The target was prefoldin subunit 6, part of a chaperone complex that delivers unfolded proteins to a chaperonin. The site on it combined two helical stretches with neighbouring strands and loops, offering a binder both side chains to pack against and backbone to pair with.

Target sequence: MAEAIQKKLHSEMEKYTQMQKDVSKSMSARQKLEAQLTENNIVKEELGLLESTNTVYKLIGPVLVKQDLDEAKATVTKRLEYINGEIQRYETLLKEMEKKSEQHREVLSSLQQEYQRAQGLTVGKV

The starting binder was a nanobody of 123 residues: DVQLVESGGGLVQPGGSLRLSCAASGRILSNYLLGWFRQAPGKEREFIGAISVSDGNTYYALSEYGRFTISRDNSKNTLYLQMNSLRPEDTAVYYCAALRLLATATWANVAYWGQGTLVTVSS

Structure prediction before any mutation:
């Protein structure tokens, strides 16, 4: 009985640890996207200040190619829409992970208390 | 807050060589390219090539392979354009420029221009 609880406690600890790693990865991914959002908003502002006599250059391997300003503006707008969508997706994902992480903590607390009882010890504090 | 000063222009005979210099000063950020443009009489200003401040990689216009070479010295304060086998159609004002690499390094736009140096190729 105590051995079965201990085995389950170990299993739940591993799940909790993996969840914390997944949360950390998702937070890092969101932070990278927020940096990209800032950079692309600056690009959008800079492109917006250019006149028809100004040009931009696209990097393609070892070559810089002159690019139409309206095409560059359209590309940046499309990127901003994508980045915003991804940030919202990660925000939703992290919210769900926080909820599951709290559920895991509750299960761990219950298993710890049950383990203490099975060993004949009075649980004084949780 | 970047200053660019070209030198080395002048009169040269067809088939000759010339090296242009650009003294770069001020706040030269790691996301800049330092490069060369030229503008022949009656034509639009055209890109020649550039070198990355951060990693030293070079970038050239599609049409500018072979005769022109861009380099930067170890002090990273001076940009060079070596021009060989010069032709009369290379007659132009040559400009040094600082291009800013934008997010994801997909585009660059010119942030700063030099005043230009005239190169005349004539016999």
């Amino acid at each position: 009985m105590a051995e079965a609880i201990q085995k389950k406690l170990h299993s739940e600890m591993e799940k909790y640890t993996q969840m914390q790693k997944d949360v950390s990865k998702s937070m890092s991914a969101r932070q990278k996207l927020e940096a990209q959002l800032t950079e692309n908003n600056i690009v959008k502002e800079e492109l917006g200040l250019l006149e028809s006599t100004n040009t931009v250059y696209k990097l393609i391997g070892p070559v810089l190619v002159k690019q139409d300003l309206d095409e560059a503006k359209a590309t940046v707008t499309k990127r901003l829409e994508y980045i915003n969508g991804e940030i919202q997706r990660y925000e939703t994902l992290l919210k769900e992970m926080e909820k599951k992480s709290e559920q895991h903590r509750e299960v761990l607390s219950s298993l710890q208390q049950e383990y203490q009882r099975a060993q004949g010890l009075t649980v004084g504090k949780v | 807050d970047v200053q660019l000063v070209e030198s080395g222009g002048g009169l040269v005979q067809p088939g000759g060589s010339l090296r242009l210099s650009c003294a770069a000063s001020g706040r030269i950020l790691s996301n800049y390219l330092l490069g060369w443009f030229r503008q022949a009489p009656g034509k639009e200003r055209e890109f020649i090539g550039a070198i990355s401040v951060s990693d030293g990689n070079t970038y050239y216009a599609l049409s500018e392979y072979g005769r022109f070479t861009i380099s930067r010295d170890n002090s990273k304060n001076t940009l060079y354009l070596q021009m060989n086998s010069l032709r009369p159609e290379d007659t132009a004002v040559y400009y040094c420029a600082a291009l800013r690499l934008l997010a994801t390094a997909t585009w660059a736009n010119v942030a700063y221009w030099g005043q230009g140096t005239l190169v005349t190729v004539s016999s």

Every structure and binding outcome described here was computed, and none was measured. Residues are numbered sequentially along each chain, without an antibody numbering scheme.

In the starting model, the binder's framework and second complementarity-determining loop (CDR2) lay against the target's strand region, around Y57, L59 and L64. Its third loop, CDR3, paired with the backbone of target Y57 and L59 and reached across to the helices bearing E39, V43, A72 and V76. Each design was made from the best so far, the incumbent, and compared with it.

## Design 1: R100K+A108I

The first design altered two CDR3 residues: R100, which only grazed target E46, and A108, whose backbone hydrogen-bonded to that of target Y57. Introducing R100K+A108I into the binder decreased its predicted affinity for the target. The variant could not be placed with confidence, so its contacts offered no explanation. A branched isoleucine may have crowded the backbone pairing, but its effect could not be separated from that of the lysine.

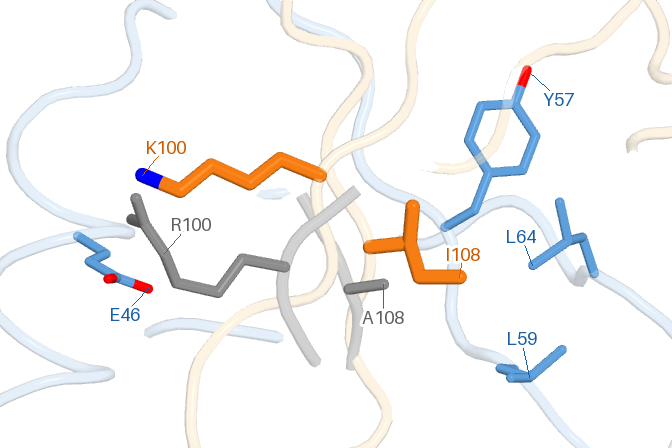
R100K+A108I beside target E46, Y57, L59 and L64, with old side chains in gray, new ones in orange and target residues in blue. These views use one predicted model apiece and draw its polar contacts as dashes; a bond that most other predictions lack is treated as absent in the text.

## Design 2: T104H

Histidine replaced T104 of CDR3, which had hydrogen-bonded to target R79. For this binder, T104H was predicted to be roughly binding-neutral. The histidine bonded to target E39 instead, apparently trading one polar contact for another of similar worth. The starting design remained the incumbent.

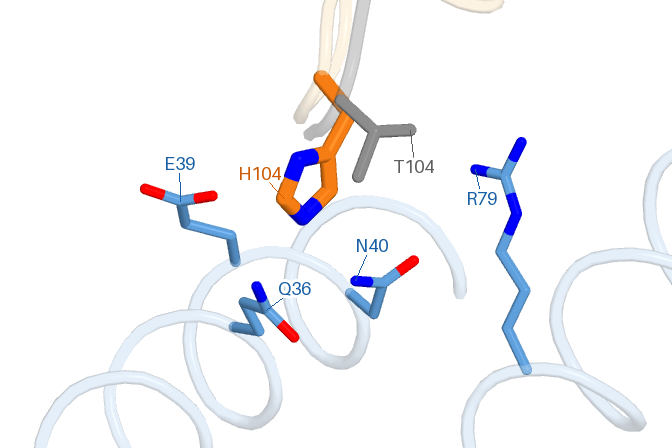
T104H with target Q36, E39, N40 and R79.

## Design 3: L99S+A103T

Binder L99 lightly touched target Y57 and L64, while binder A103 rested against target E39. The CDR3 pair L99S+A103T weakened modelled binding to the target, and no reliable pose emerged. Serine may have removed hydrophobic support for the loop, or threonine may have fitted poorly against the helix.

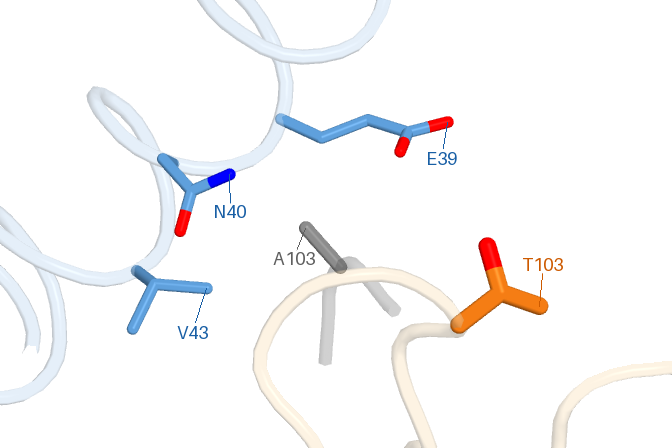
A103T, laid onto the incumbent's pose, with target E39, N40 and V43.

## Design 4: Y59A

Alanine replaced Y59 of CDR2, which had packed against target L59, P62 and L64. Carrying Y59A, the binder was impaired in predicted binding relative to the incumbent. Its placement was uncertain, but the single mutation tied the loss to this position. A methyl group probably could not cover the nonpolar patch that the tyrosine ring had spanned.

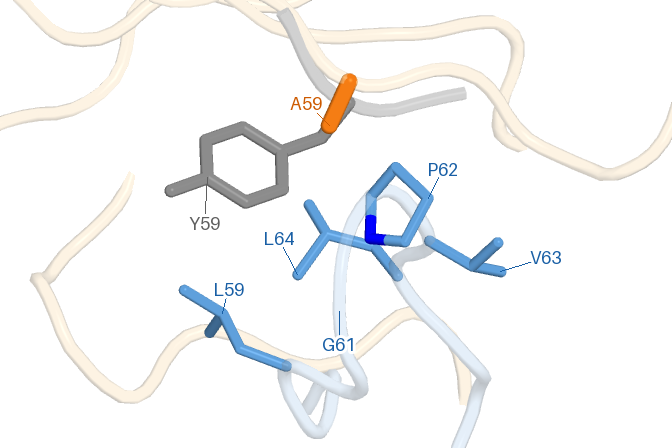
Y59A, superimposed on the incumbent's pose, with target L59, G61, P62, V63 and L64.

## Design 5: Y59F+A103I

Here binder Y59, on that same patch, lost only its hydroxyl, while binder A103, against target E39, grew to isoleucine. Introducing Y59F+A103I decreased the computed affinity and left no dependable model of the complex. Keeping an aromatic ring was therefore not enough in this combination. The hydroxyl may have mattered, or a bulky hydrophobe may have been ill suited to the space beside the glutamate.

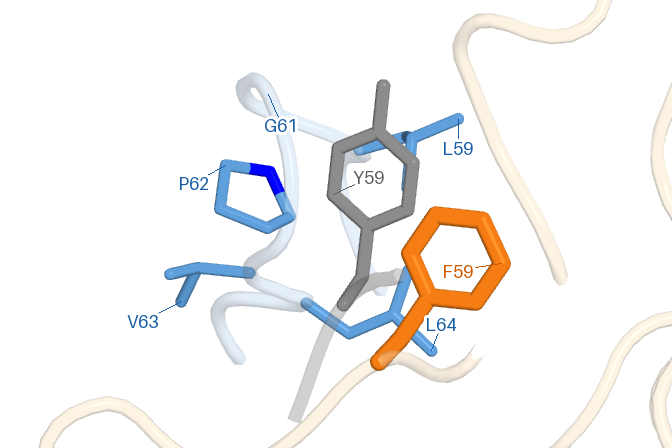
Y59F beside target L59, P62 and L64.

## Design 6: A105V+W107M

In CDR3, A105 made only glancing contact with target L59. Binder W107 packed against target K58, A72, T75, V76 and R79 and hydrogen-bonded to Q67. For this binder, A105V+W107M was predicted to hinder binding. The new contacts could not be assigned. A flexible methionine would plausibly bridge strand and helix less well than a broad, rigid indole, although the valine could also have contributed.

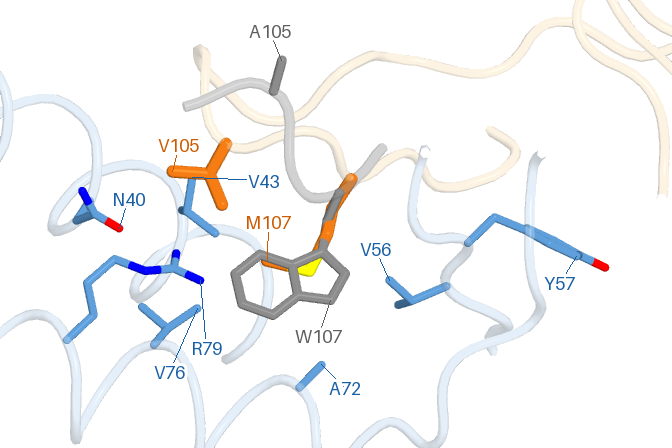
A105V+W107M with target N40, V43, V56, Y57, A72, V76 and R79.

## Design 7: L101P+W107E

Binder L101 lay against target L59, and binder W107 sat between target K58 and the helix bearing V76. The CDR3 mutations L101P+W107E weakened predicted binding, with no trustworthy pose to inspect. Proline restricts the backbone, and glutamate is costly to bury among nonpolar groups, so either could have unsettled the loop.

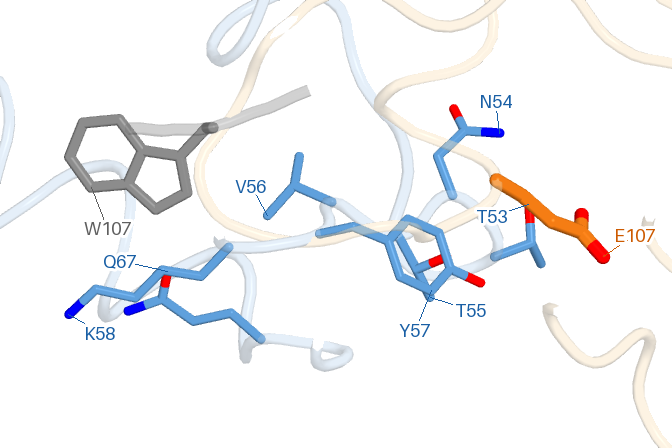
W107E, laid onto the incumbent's pose, near target V56, Y57, K58 and Q67.

## Design 8: Y59D+W107G

This design replaced two aromatic binder residues, Y59 on the patch around target P62 and W107 between strand and helix. Carrying Y59D+W107G, the binder was expected to bind less well than the incumbent, which was still the starting design. Its position on the target was unresolved. Lost packing was a likely cause, since aspartate is short and charged and glycine has no side chain.

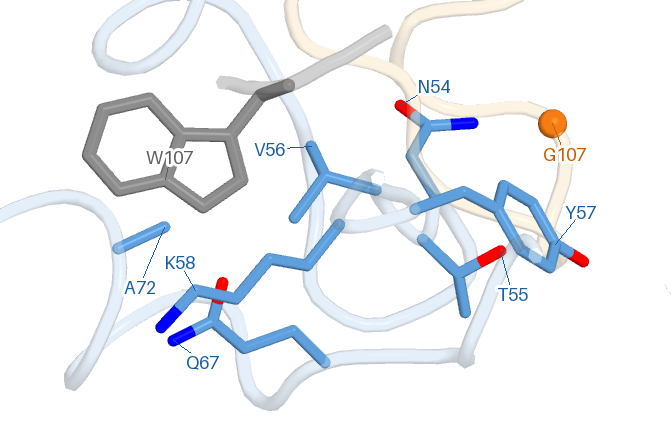
W107G, superimposed on the incumbent's pose, near target V56, Y57, K58, Q67 and A72.

## Design 9: T104H+N109I

Histidine again replaced binder T104, the partner of target R79, and isoleucine replaced N109 of CDR3, which had just brushed target V56. Introducing T104H+N109I increased the binder's predicted affinity, and this design became the incumbent.

Binder H104 packed against target E39 and hydrogen-bonded to it, while I109 settled onto target L50 and V56. The bond from binder W107 to target Q67 was lost. Because T104H alone had been about neutral, the gain probably came from giving two nonpolar target residues a hydrophobic partner at position 109. N109I was not tested alone, however, so cooperation between the mutations remained possible.

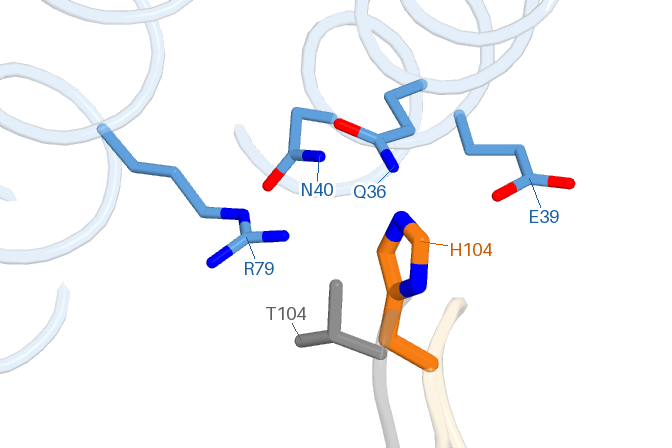
T104H among target Q36, E39, N40 and R79.

## Design 10: H104N

Asparagine next replaced the binder's new H104, which lay against target E39 and bonded to it. For this binder, H104N helped modelled binding, and it was carried forward with N109I.

N104 hydrogen-bonded to target N40 and packed against target V43. Hydrogen bonds also formed elsewhere, from the backbone of binder A103 to target E46, from binder T106 to target R79, and once more from binder W107 to target Q67. A compact amide may have let the whole loop sit better against the helices than either the histidine ring or the branched threonine had.

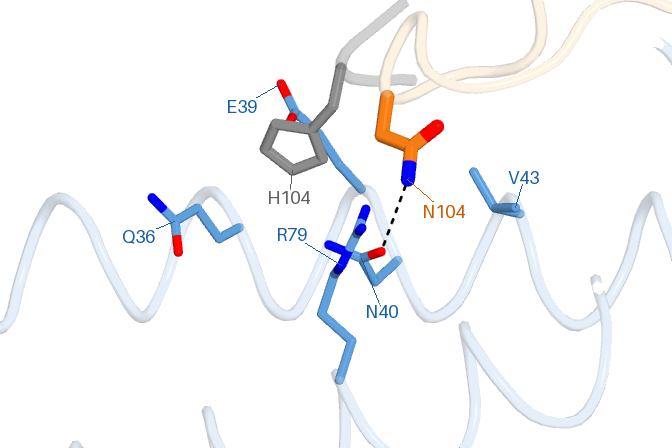
H104N with target Q36, E39, N40, V43 and R79.

## Design 11: V110I

Binder V110 made marginal contact with target T55 and Y57. The conservative CDR3 mutation V110I left predicted binding about as it was. Isoleucine did pack against target Y57, but the added contact brought no clear benefit, and the incumbent kept its valine.

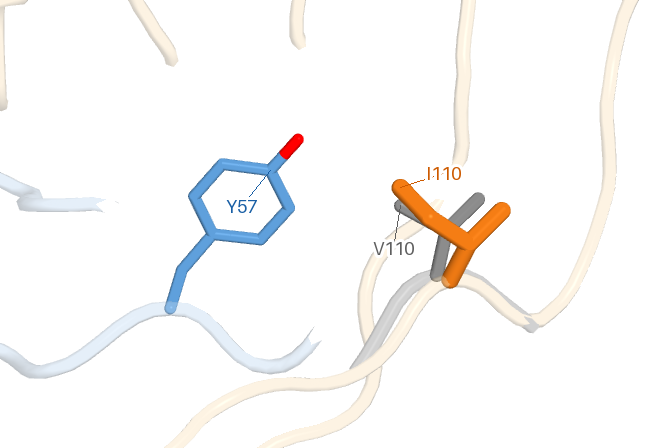
V110I beside target Y57.

## Design 12: L102Y

Tyrosine replaced L102 of CDR3, which in the incumbent touched V43, E46 and L47 on a target helix. Carrying L102Y, the binder was improved in computed binding and became the new incumbent.

Y102 lay along target E39, I42, V43 and E46 and hydrogen-bonded to E46. Tyrosine probably suited this mixed surface because its ring could cover the nonpolar residues while its hydroxyl could engage a carboxylate. The surroundings shifted too. Binder A103 moved its backbone bond from target E46 to E39 and left I42, and binder L101 lost its packing against target L59. Meanwhile binder Y60 and N104 gained packing against target P62 and Q36, respectively.

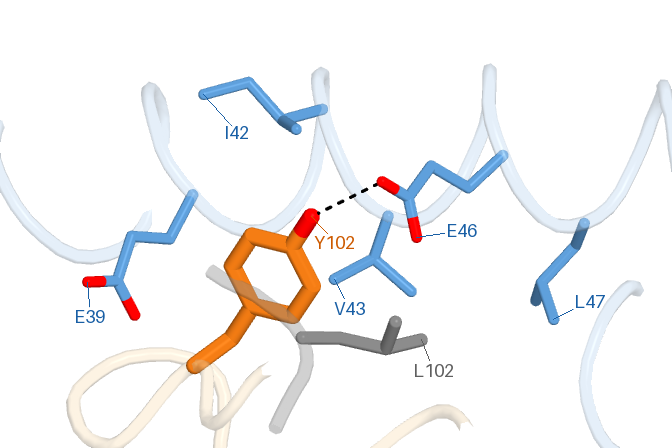
L102Y with target E39, I42, V43, E46 and L47.

## Design 13: Y59E+W107R

Binder Y59 still covered target L59, P62 and L64, while binder W107 now nestled among target V43, V56, Y57, K58, Q67, A72, T75 and V76. Introducing Y59E+W107R greatly decreased predicted affinity, and no convincing pose was found. Both mutations put a charge where an aromatic ring had met substantial nonpolar surface, which probably sacrificed packing and made burial costly. Their separate shares were unknown.

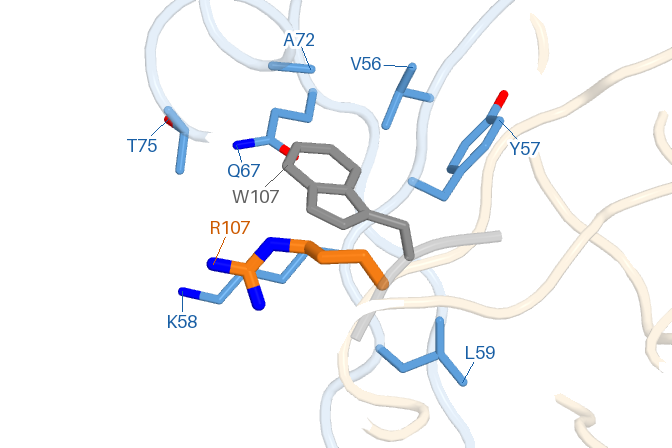
W107R with target V56, Y57, K58, L59, Q67, A72 and T75.

## Design 14: R100W+A105I

By this stage binder R100 formed a salt bridge with target E46. Binder A105 lay against target E39 and N40, with a backbone hydrogen bond to E39. For this binder, R100W+A105I was predicted to hinder binding severely. The complex could not be modelled reliably, but tryptophan could not have kept the salt bridge, and isoleucine may have been too large to sit so near the helix.

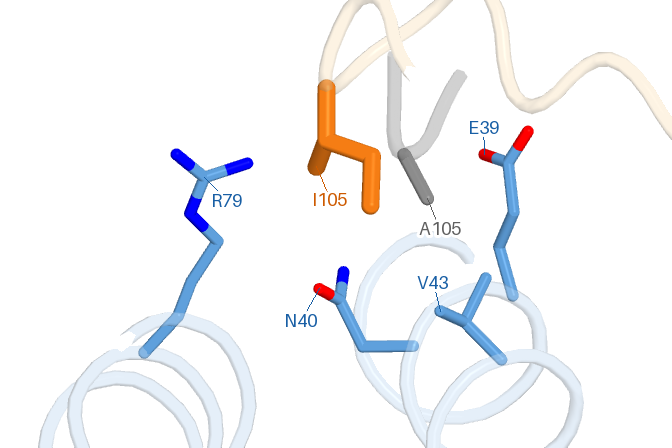
A105I near target E39, N40, V43 and R79.

## Design 15: W107Q+A108L

Binder W107 filled the space between the target's strands and helices. Its neighbour A108 paired with the backbone of target Y57 and touched target L64. The adjacent CDR3 mutations W107Q+A108L sharply weakened modelled binding.

Q107 hydrogen-bonded to target Q67 and R79 but packed only against V56 and V76. Binder L108 kept the alanine's contacts and added target L59. Elsewhere, binder N104 gained a backbone bond to target N40, and I109 regained target L50. However, framework residue Y60 lost its backbone bonds to target P62 and L64, along with its packing against P62. The new contacts apparently could not repay the loss of the indole and of this framework pairing, although neither mutation could be blamed alone.

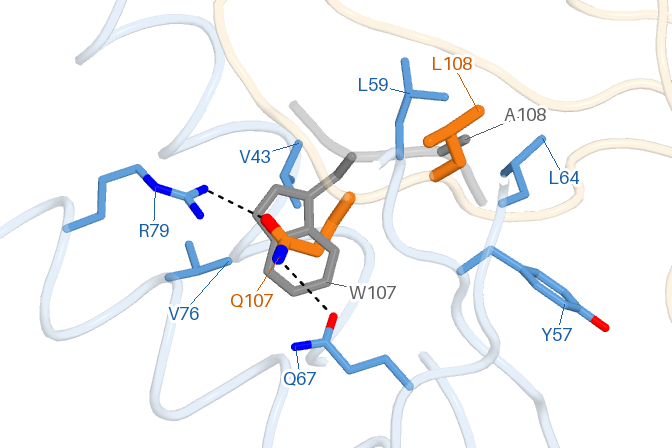
W107Q+A108L with target V43, Y57, L59, L64, Q67, V76 and R79.

## Design 16: A105V

Valine replaced binder A105, which sat against target E39 and N40 and bonded to E39 through its backbone. Carrying A105V, the binder was greatly impaired in predicted binding relative to the incumbent.

V105 touched target Q36, E39 and N40, and its backbone bonded to target K58 instead of E39. Binder A103 also lost its backbone bond to E39, while binder N104 and W107 lost their packing against target Q36 and Y57, respectively. The branched side chain probably displaced a closely fitted loop, so that a small addition disturbed its neighbours.

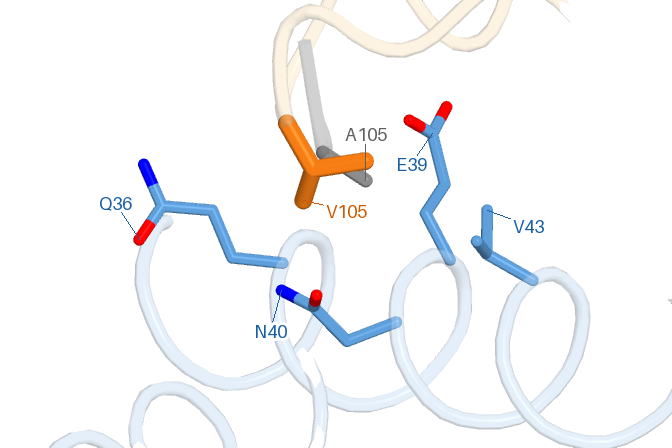
A105V with target Q36, E39, N40 and V43.

## What the target wants from a binder

The best of the series was design 12, which differed from the start by L102Y+T104N+N109I. Its predicted binding was far better than that of the starting design, and its interface was modelled with moderate confidence.

Final sequence: DVQLVESGGGLVQPGGSLRLSCAASGRILSNYLLGWFRQAPGKEREFIGAISVSDGNTYYALSEYGRFTISRDNSKNTLYLQMNSLRPEDTAVYYCAALRLYANATWAIVAYWGQGTLVTVSS

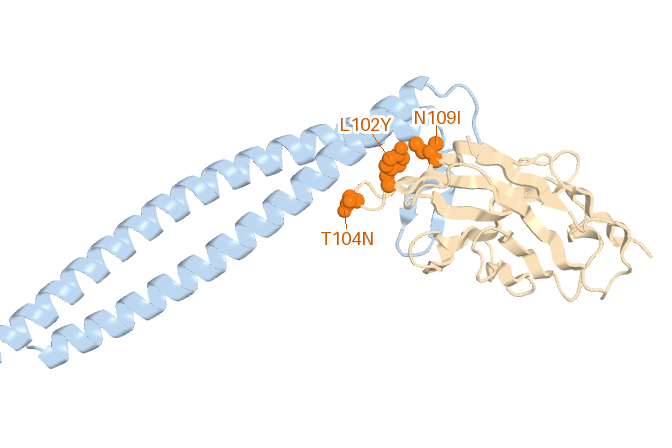
The final complex, with the target in pale blue, the binder in pale orange and the side chains changed by L102Y+T104N+N109I as orange spheres.

In this model, the binder held the target's strand region largely through backbone pairing: Y60 with target P62 and L64, and T106, A108 and V110 with target L59, Y57 and T55, respectively. Framework residues F37 and F47 covered target Y57, binder L62 met target V63, and binder E44 formed a salt bridge with target K66, although none of these framework side chains was varied.

The predictions favored large aromatic side chains at two binder positions: tyrosine at 59, over the target's L59, P62 and L64, and tryptophan at 107, between strands and helices. Every design that replaced either fared worse, though W107 was only ever changed alongside another residue. Along the target helix bearing E39 and E46, the predictions favored tyrosine at binder position 102, a compact polar asparagine at 104 and a small alanine at 105. They also supported a hydrophobic isoleucine at 109, which first met target L50 and V56 but finally lay against E46. Position 110 accepted valine or isoleucine about equally.

The predictions disfavored small or charged replacements for the binder's Y59 and W107, and branched bulk at 105. On the weaker evidence of paired mutations, they also argued for keeping binder R100 opposite target E46 and against enlarging the alanines at 103 and 108, where the binder's backbone lay close to the target.